# Antibody Fv replacements against a bacterial DUF4224 protein

The binder covers a largely helical surface of a bacterial DUF4224 domain-containing protein, where leucine and isoleucine side chains lie among charged residues, along with the glycine- and histidine-bearing loop that follows. All structures and outcomes here are computed predictions, not measurements.

Target sequence: MILAHDALIQLTGLRRPSAVRRWLERERIPYVVGADGWPRVLQALIIERLGGHAAPPVAEPRLRLRNG

Starting Fv: VH: QVQLVQSGAEVKKPGSSVKVSCKASGGSSSRYALSWVRQAPGQGLEWMGWIISILGITNYAQKFQGRVIITADESSNTAYMELNSLKSEDTAVYYCAKYDRVRKRRRGKIKDEENEIWGQGTMVTVSS VL: DIVLTQTPLSLPVSLGDQASISCRSSQSLLSSSGYTYLHWYLQKPGQSPKLLIYKASNRASGVPDRFSGSGSGTDFTLKISRVEAEDLGVYFCSQRDFLYPITFGAGTKLELK

Folding the sequences together gives this model.
């Protein structure tokens, strides 16, 4: 569930991907950069930041499977 | 700063619907979550749902799913909560509450302060 | 659903007393961000609730220093170092877990002896 680029523009008021990335860094919101230069951000993290429900914790199924 | 003003009290018959408005003033708008919470007479607080209108996202408590519709009109800075198929147990004060963040400088550091602004409440009475 | 259990339900005090209110969660309230989304509200008679403490220990804007919140996991405490008349009313805790509906405690009424 990745937040759409249009939603990022509306949320930040910024139209350039580099400016949006700097905004995310200032807000300490994790993201990955897509091939088009746009940041990919989980919707759950944005919802949490805007006063919705907390974002889910990281799942650990691989750790349990490897239990070594 | 941000103030929320709700529509007036309503008296409704069972089976009807009510639509309560919540108008924001003072600059904070569609960015932050706006929640609806109700309080039956002499009872505690019950969350109904929230909207983050800039993202086009709503979230409803399962108890109200199918009966509640939360919307917002960004041009008027007004959110609405509509509750359908009213029953006597829906008699309550209905509040809107809005999350807010303010960036403050303290001792040369920048720190976000959070707040939540509540409307004055709207009494909805459901009686035959 | 996450149940928040407040104790006591009624807390008689004299002005100037220290007051302590407990909120216990049926489940741990940790999030991916490491913050604990446990909030405290005061509802004065005839008024809407007002946010006092957010994320367990942070005072909301305009809240006096005499209010403090602490706790983590399942056990949370609101303390008032010196109760004033304006502090009387009902205190609620609330949580915003990622998986469950937002819920509130039943409330603690702070009242004069």
């Amino acid at each position: 569930m990745i937040l759409a680029h249009d939603a990022l523009i509306q949320l930040t008021g910024l139209r350039r991907p580099s400016a949006v990335r700097r905004w995310l860094e200032r807000e300490r919101i994790p993201y990955v950069v897509g091939a088009d230069g746009w940041p990919r951000v989980l919707q759950a993290l944005i919802i949490e930041r805007l006063g919705g429900h907390a974002a889910p914790p990281v799942a650990e199924p691989r750790l349990r499977l490897r239990n070594g | 700063q941000v103030q929320l003003v709700q529509s007036g009290a309503e008296v409704k018959k069972p089976g009807s619907s009510v639509k309560v408005s919540c108008k924001a003033s003072g600059g904070s708008s569609s960015r932050y979550a706006l929640s609806w919470v109700r309080q039956a007479p002499g009872q505690g607080l019950e969350w109904m749902g929230w909207i983050i209108s800039i993202l086009g996202i709503t979230n409803y408590a399962q108890k109200f799913q199918g009966r509640v519709i939360i919307t917002a009109d960004e041009s008027s800075n007004t959110a609405y909560m509509e509750l359908n198929s009213l029953k006597s147990e829906d008699t309550a004060v209905y509040y809107c509450a809005k999350y807010d963040r303010v960036r403050k400088r303290r001792r040369g550091k920048i720190k976000d302060e959070e707040n939540e602004i509540w409307g004055q409440g709207t009494m909805v009475t459901v009686s035959s | 659903d996450i149940v928040l259990t407040q104790t006591p339900l009624s807390l008689p005090v004299s002005l100037g007393d220290q007051a302590s209110i407990s909120c216990r969660s049926s489940q741990s309230l940790l999030s991916s961000s490491g913050y604990t989304y446990l909030h405290w509200y005061l509802q004065k008679p005839g008024q809407s609730p007002k946010l006092l403490i957010y994320k367990a220990s942070n005072r909301a804007s305009g809240v006096p220093d005499r209010f403090s919140g602490s706790g983590s996991g399942t056990d949370f405490t609101l303390k008032i170092s010196r109760v004033e008349a304006e502090d009387l009313g009902v205190y609620f805790c609330s949580q915003r877990d990622f998986l469950y509906p937002i819920t509130f405690g039943a409330g603690t009424k702070l009242e004069l002896k």

Residues are numbered sequentially along each chain. Each mutant is compared with the parent sequence, the best design at that point.

## The heavy-chain loops and their light-chain neighbours

For binding to the target, heavy-chain A33->H is predicted to be very harmful. In CDR-H1, A33 makes a backbone hydrogen bond with target L50 and rests against G51. The mutant has no reliable pose, perhaps because a histidine ring cannot fit where the backbones meet.

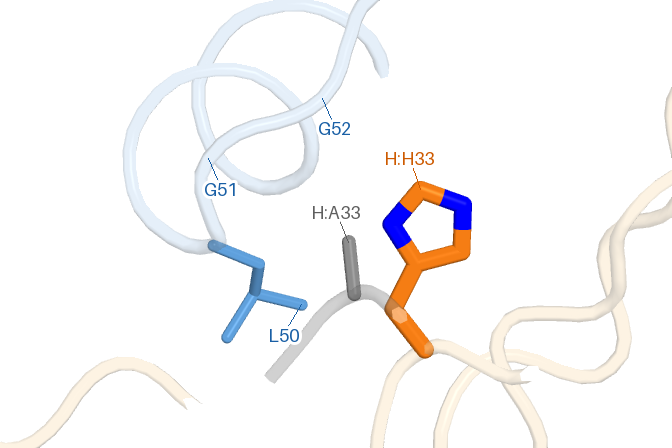
Heavy-chain A33->H beside target L50, G51 and G52, with the old side chain gray, the new one orange and target residues blue. Dashes in these pictures mark polar contacts in a single prediction; some don't hold up in repeat predictions, and the text doesn't count them.

Consider heavy-chain R101->M + D112->N with light-chain Y37->D + R96->L. The set badly hurts predicted binding and leaves the pose uncertain. It removes like-charge pairings with target R49 and E27, but trades light-chain Y37, which lies against target E48, for an acid. New repulsion is one possible cause.

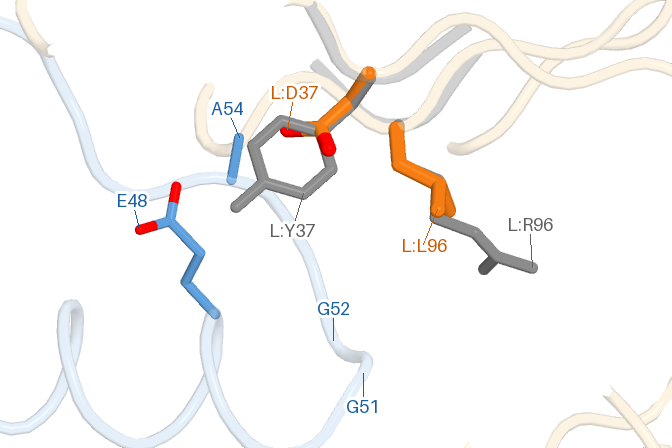
Light-chain R96->L + Y37->D, overlaid on the parent pose near target E48 and A54.

With heavy-chain R31->F in place, the binder is expected to bind worse. The CDR-H1 arginine lies against target L11 and L50, whereas phenylalanine finds no lasting partner. The pose moves, and light-chain F98 leaves target A55, P56 and P57 for H53.

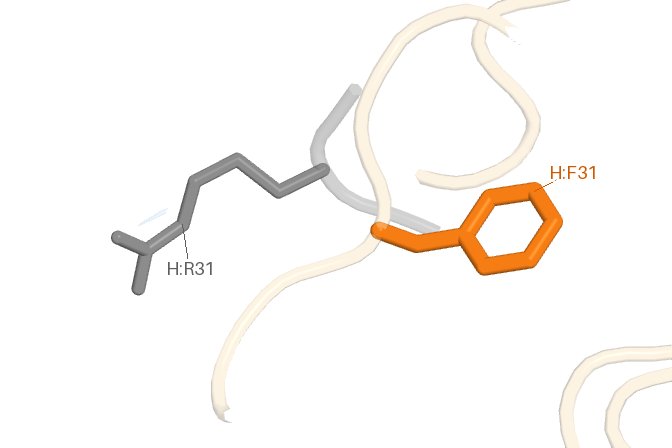
Heavy-chain R31->F, with the old binder overlaid on the new pose and no target residue close enough to draw.

Swap in heavy-chain W50->T + I54->H + R101->T with light-chain P101->Y, and modelled binding ends up far weaker, with no dependable pose. In the parent sequence, heavy-chain W50 covers target I47, G52 and H53 and hydrogen-bonds to H53, while heavy-chain I54 meets target Q10 and L11. Losing the broad tryptophan ring may be costly, but its effect is not isolated.

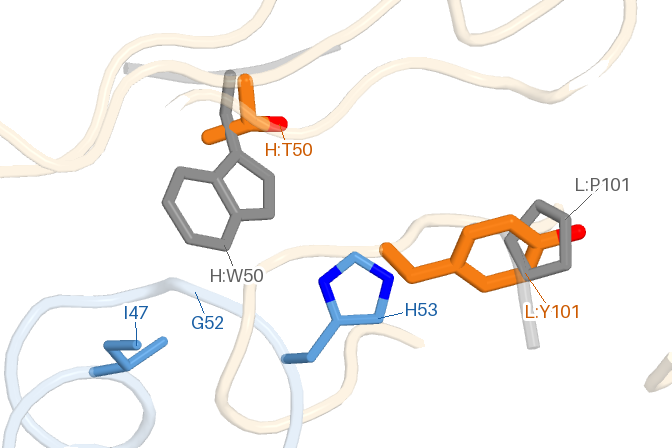
Heavy-chain W50->T and light-chain P101->Y, overlaid on the parent pose near target I47, G52 and H53.

In the mutant combining heavy-chain Y32->L + I52->F with light-chain S31->H + Y37->P, predicted recognition is poorer. Heavy-chain F52 adds target I46 and G51 to its contacts, and light-chain H31 hydrogen-bonds to the target A55 backbone. However, heavy-chain L32 lets go of target L50, and light-chain P37 of target E48. In the shifted pose, heavy-chain A33 also loses its backbone bond, so the losses plausibly outweigh the added packing.

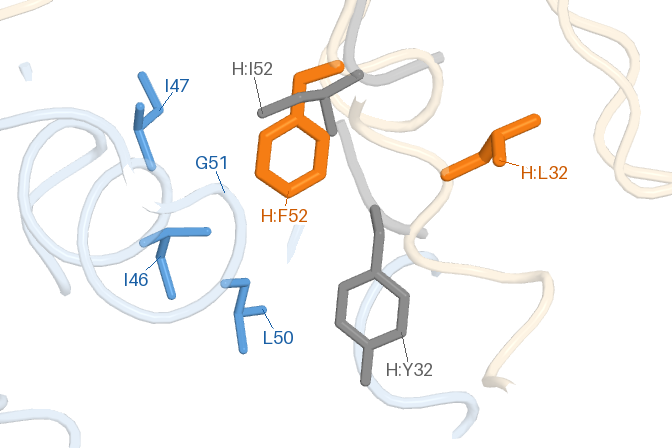
Heavy-chain I52->F + Y32->L near target I46, I47, L50 and G51.

The heavy-chain R31->I mutant is predicted to lose much of its affinity and cannot be placed reliably. Isoleucine might seem suited to target L11 and L50, yet it fares poorly, as phenylalanine does. Arginine's flexible reach or its charge may matter more than hydrophobicity.

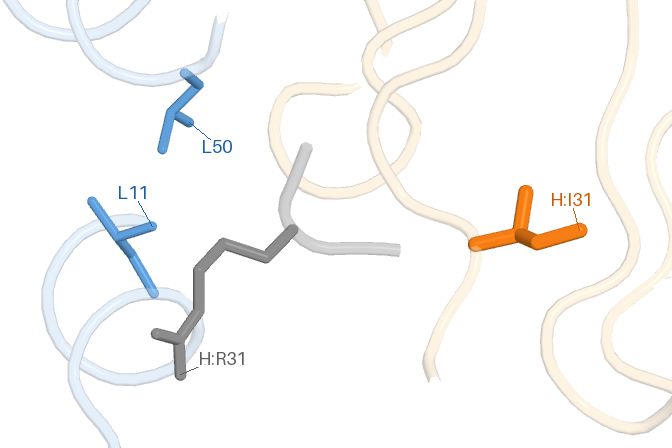
Heavy-chain R31->I, overlaid on the parent pose beside target L11 and L50.

## Around target R49, L50 and G51

For binding to the target, heavy-chain R101->Y is computed to be severely detrimental. This CDR-H3 arginine sits near target R49, so removing its charge might be expected to relieve repulsion. Instead no convincing pose emerges, which the original contacts do not explain.

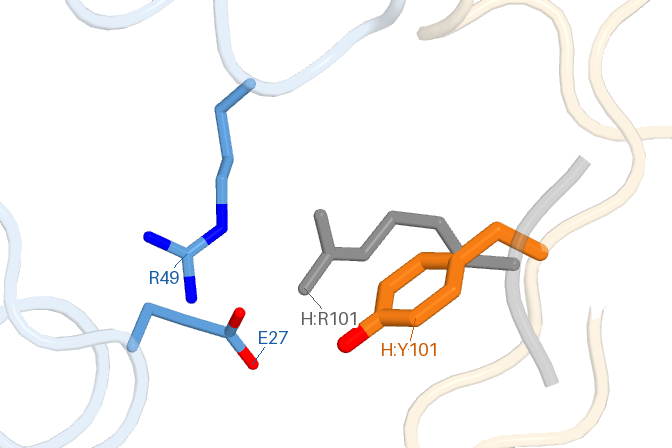
Heavy-chain R101->Y, overlaid on the parent pose near target E27 and R49.

Take heavy-chain Y99->F + R101->L + D112->E with light-chain Y37->G. Together they sharply reduce predicted binding, leaving the complex unresolved. Heavy-chain F99 keeps the ring that meets target L50 and G51 in the parent sequence, and heavy-chain E112 keeps the acid near target E27. Losing heavy-chain R101, or the light-chain ring against target E48 and A54, may matter more.

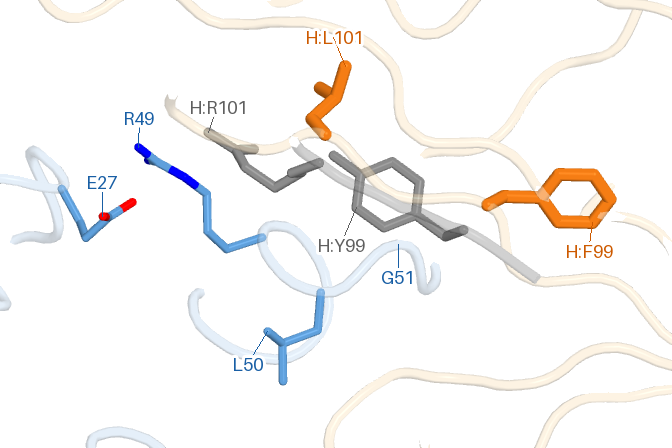
Heavy-chain R101->L + Y99->F, overlaid on the parent pose near target E27, R49, L50 and G51.

With heavy-chain Y32->T + Y99->P and light-chain S32->Q + Y37->F in place, predicted binding is much worse and no pose is trustworthy. Both heavy-chain tyrosines normally press against target L50. Removing them could uncover that leucine, and proline could distort CDR-H3, though the replacements cannot be judged separately.

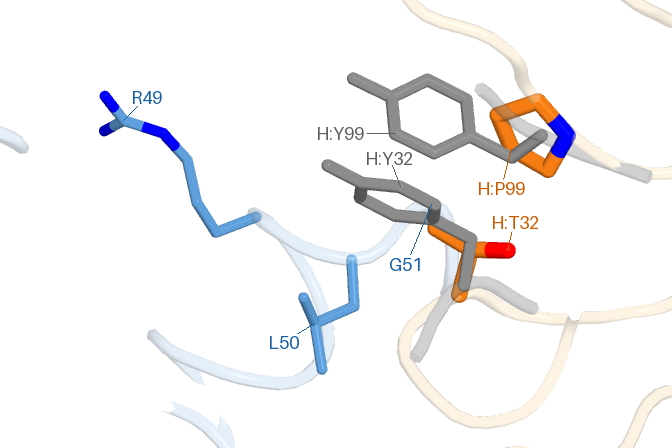
Heavy-chain Y99->P + Y32->T, overlaid on the parent pose near target R49, L50 and G51.

Swap in heavy-chain A33->V and the Fv becomes a far weaker binder in the prediction, without a settled pose. Valine is only modestly larger than alanine. Together with the histidine result, this suggests very little room beside the backbone bond to target L50.

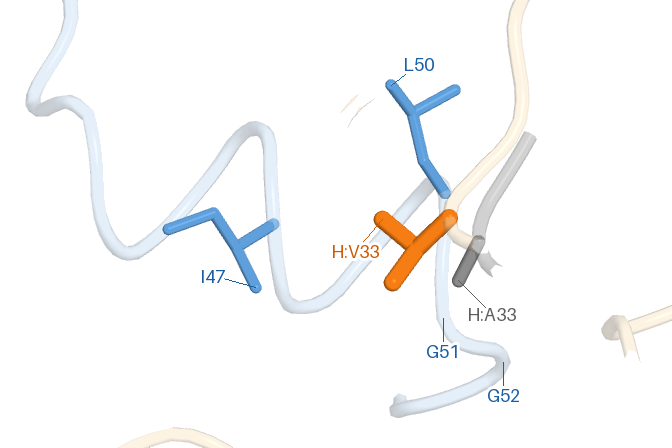
Heavy-chain A33->V beside target I47, L50, G51 and G52.

## The light-chain loops near target E48 and H53

In the light-chain P101->L mutant, modelled recognition is poorer. Either residue at this CDR-L3 position only grazes target H53. Elsewhere, light-chain F98 loses target A55, and heavy-chain R103 moves away from target R26. Proline may help shape the loop. The starting Fv remains the parent sequence.

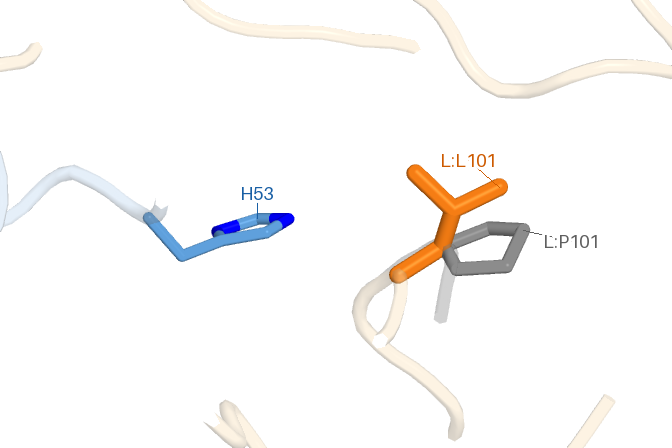
Light-chain P101->L beside target H53.

The mutant carrying heavy-chain I57->M with light-chain S32->I + Y37->Q + R96->K is predicted to gain affinity, and it becomes the parent sequence. In CDR-L1, I32 settles against target L45, which serine only brushes, and Q37 hydrogen-bonds to target E48 in place of tyrosine's packing. Heavy-chain M57 retains contact with target Q43 and I47. The pose shifts, light-chain K96 lacks arginine's backbone bond to target A54, and light-chain F98 loses packing against target A55 and P56. Pairing a hydrophobe with leucine and an amide with glutamate may explain the gain, but no single replacement can be credited.

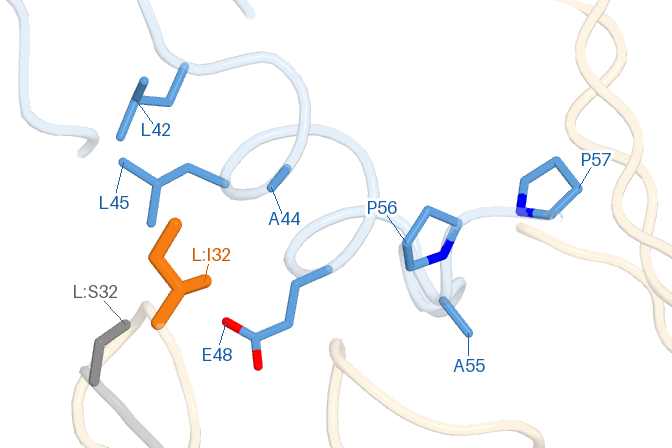
Light-chain S32->I near target L45, E48, A55, P56 and P57.

For binding to the target, light-chain I102->R is predicted to be beneficial, and it joins the parent sequence. Like isoleucine, the CDR-L3 arginine lies against target H53, whose ring may suit its long chain and flat guanidinium group. Light-chain K96 now meets that histidine too, and light-chain D97 gains a backbone bond with target A54, although heavy-chain W50 loses a hydrogen bond to target H53. The benefit may come from better seating of the whole loop.

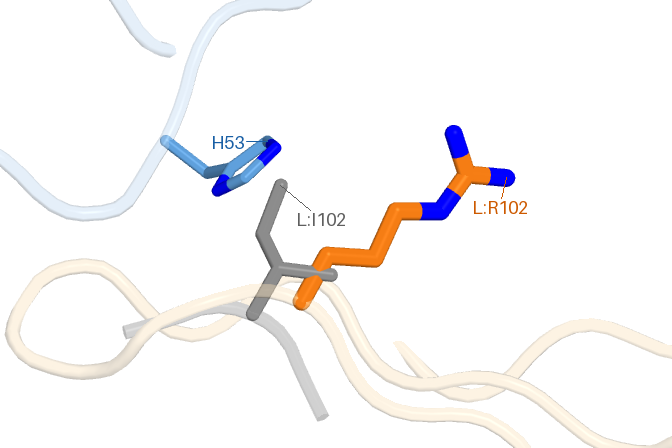
Light-chain I102->R beside target H53.

## The edges of the interface

Now consider heavy-chain R31->Y + R101->N + I110->M with light-chain Y100->F. The combination hurts predicted binding and is set aside. Heavy-chain Y31 only skims target L50, where arginine packs. In CDR-H3, N101 gives up contact with target R49, and M110 loses a backbone hydrogen bond to target R28. Light-chain position 100 stays marginal, so the heavy-chain losses seem the likelier cause.

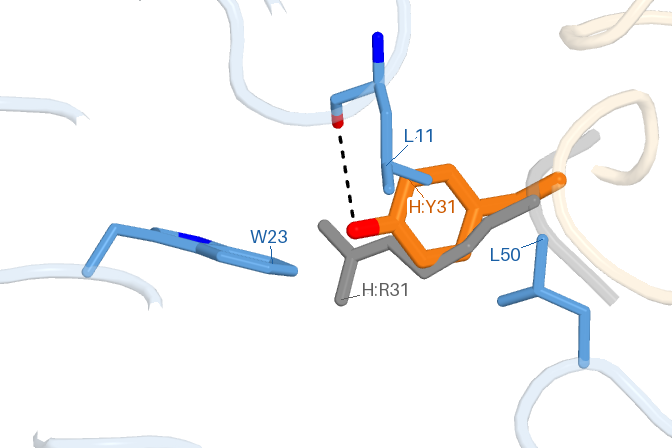
Heavy-chain R31->Y near target L11, W23 and L50.

With light-chain F98->Y in place, the binder is expected to bind about the same, and the parent sequence keeps phenylalanine. Both residues rest on target A44 and form backbone bonds with A54 and A55. The extra hydroxyl appears to add little.

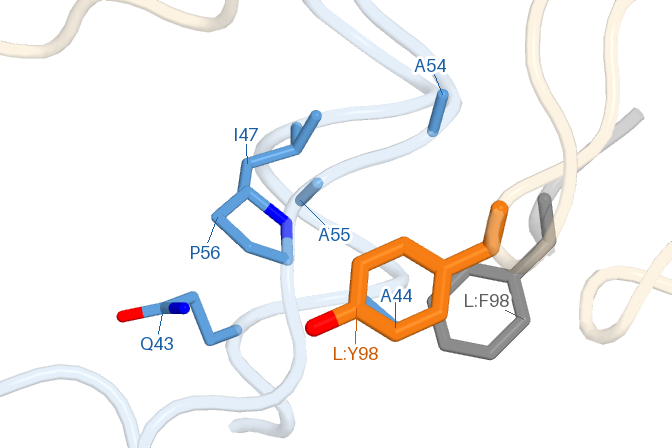
Light-chain F98->Y near target A44, A54 and A55.

Swap in heavy-chain L55->Y with light-chain S33->D + K96->E + L99->R, and computed binding is far weaker, with no credible pose. In the parent sequence, heavy-chain L55 touches target L50, light-chain K96 touches target H53, and light-chain S33 hydrogen-bonds to target E48. Aspartate could turn that last attraction into repulsion, though the other replacements may contribute.

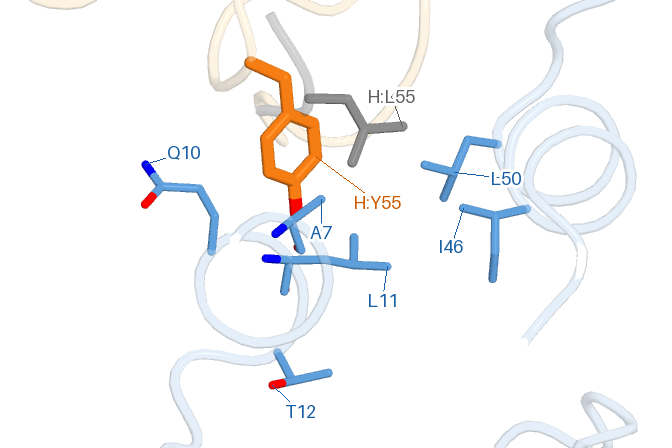
Heavy-chain L55->Y, overlaid on the parent pose near target Q10, L11, I46 and L50.

## The whole interface

The best design carries heavy-chain I57->M and light-chain S32->I + Y37->Q + R96->K + I102->R. It is predicted to bind far better than the starting Fv, with moderate confidence in the modelled interface.

Final Fv: VH: QVQLVQSGAEVKKPGSSVKVSCKASGGSSSRYALSWVRQAPGQGLEWMGWIISILGMTNYAQKFQGRVIITADESSNTAYMELNSLKSEDTAVYYCAKYDRVRKRRRGKIKDEENEIWGQGTMVTVSS VL: DIVLTQTPLSLPVSLGDQASISCRSSQSLLSISGYTQLHWYLQKPGQSPKLLIYKASNRASGVPDRFSGSGSGTDFTLKISRVEAEDLGVYFCSQKDFLYPRTFGAGTKLELK

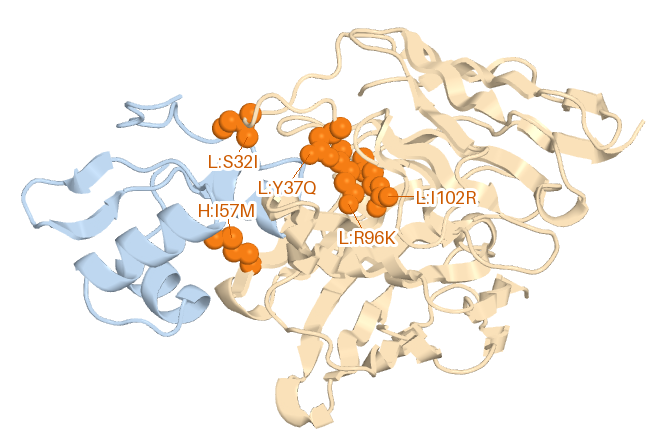
The final complex, with the target pale blue, the binder pale orange and side chains that differ from the start as orange spheres.

The predictions favor an aromatic and aliphatic cradle for target I47, L50 and G51, built from heavy-chain Y32, W50, I52, L55, M57 and Y99. A small alanine at heavy-chain 33 appears to let the backbones pair. Arginine is preferred over everything tried at heavy-chain 31 and 101, despite the like charge near the latter.

On the light-chain side, they favor a hydrophobe at 32 for target L45 and neutral hydrogen-bond donors for target E48, supplied in the final design by light-chain S31 and S33. Target H53 sits among heavy-chain W47 and W50 and light-chain K96 and R102. Light-chain D97 and F98 pair with the target backbone, and tyrosine serves about as well at 98.

The predictions argue against enlarging heavy-chain A33, exchanging heavy-chain R31 or R101 for hydrophobes, or putting leucine at light-chain 101. Less certainly, since the evidence comes from combined replacements, they disfavor acids beside target E48 and stripping aromatic rings from the cradle.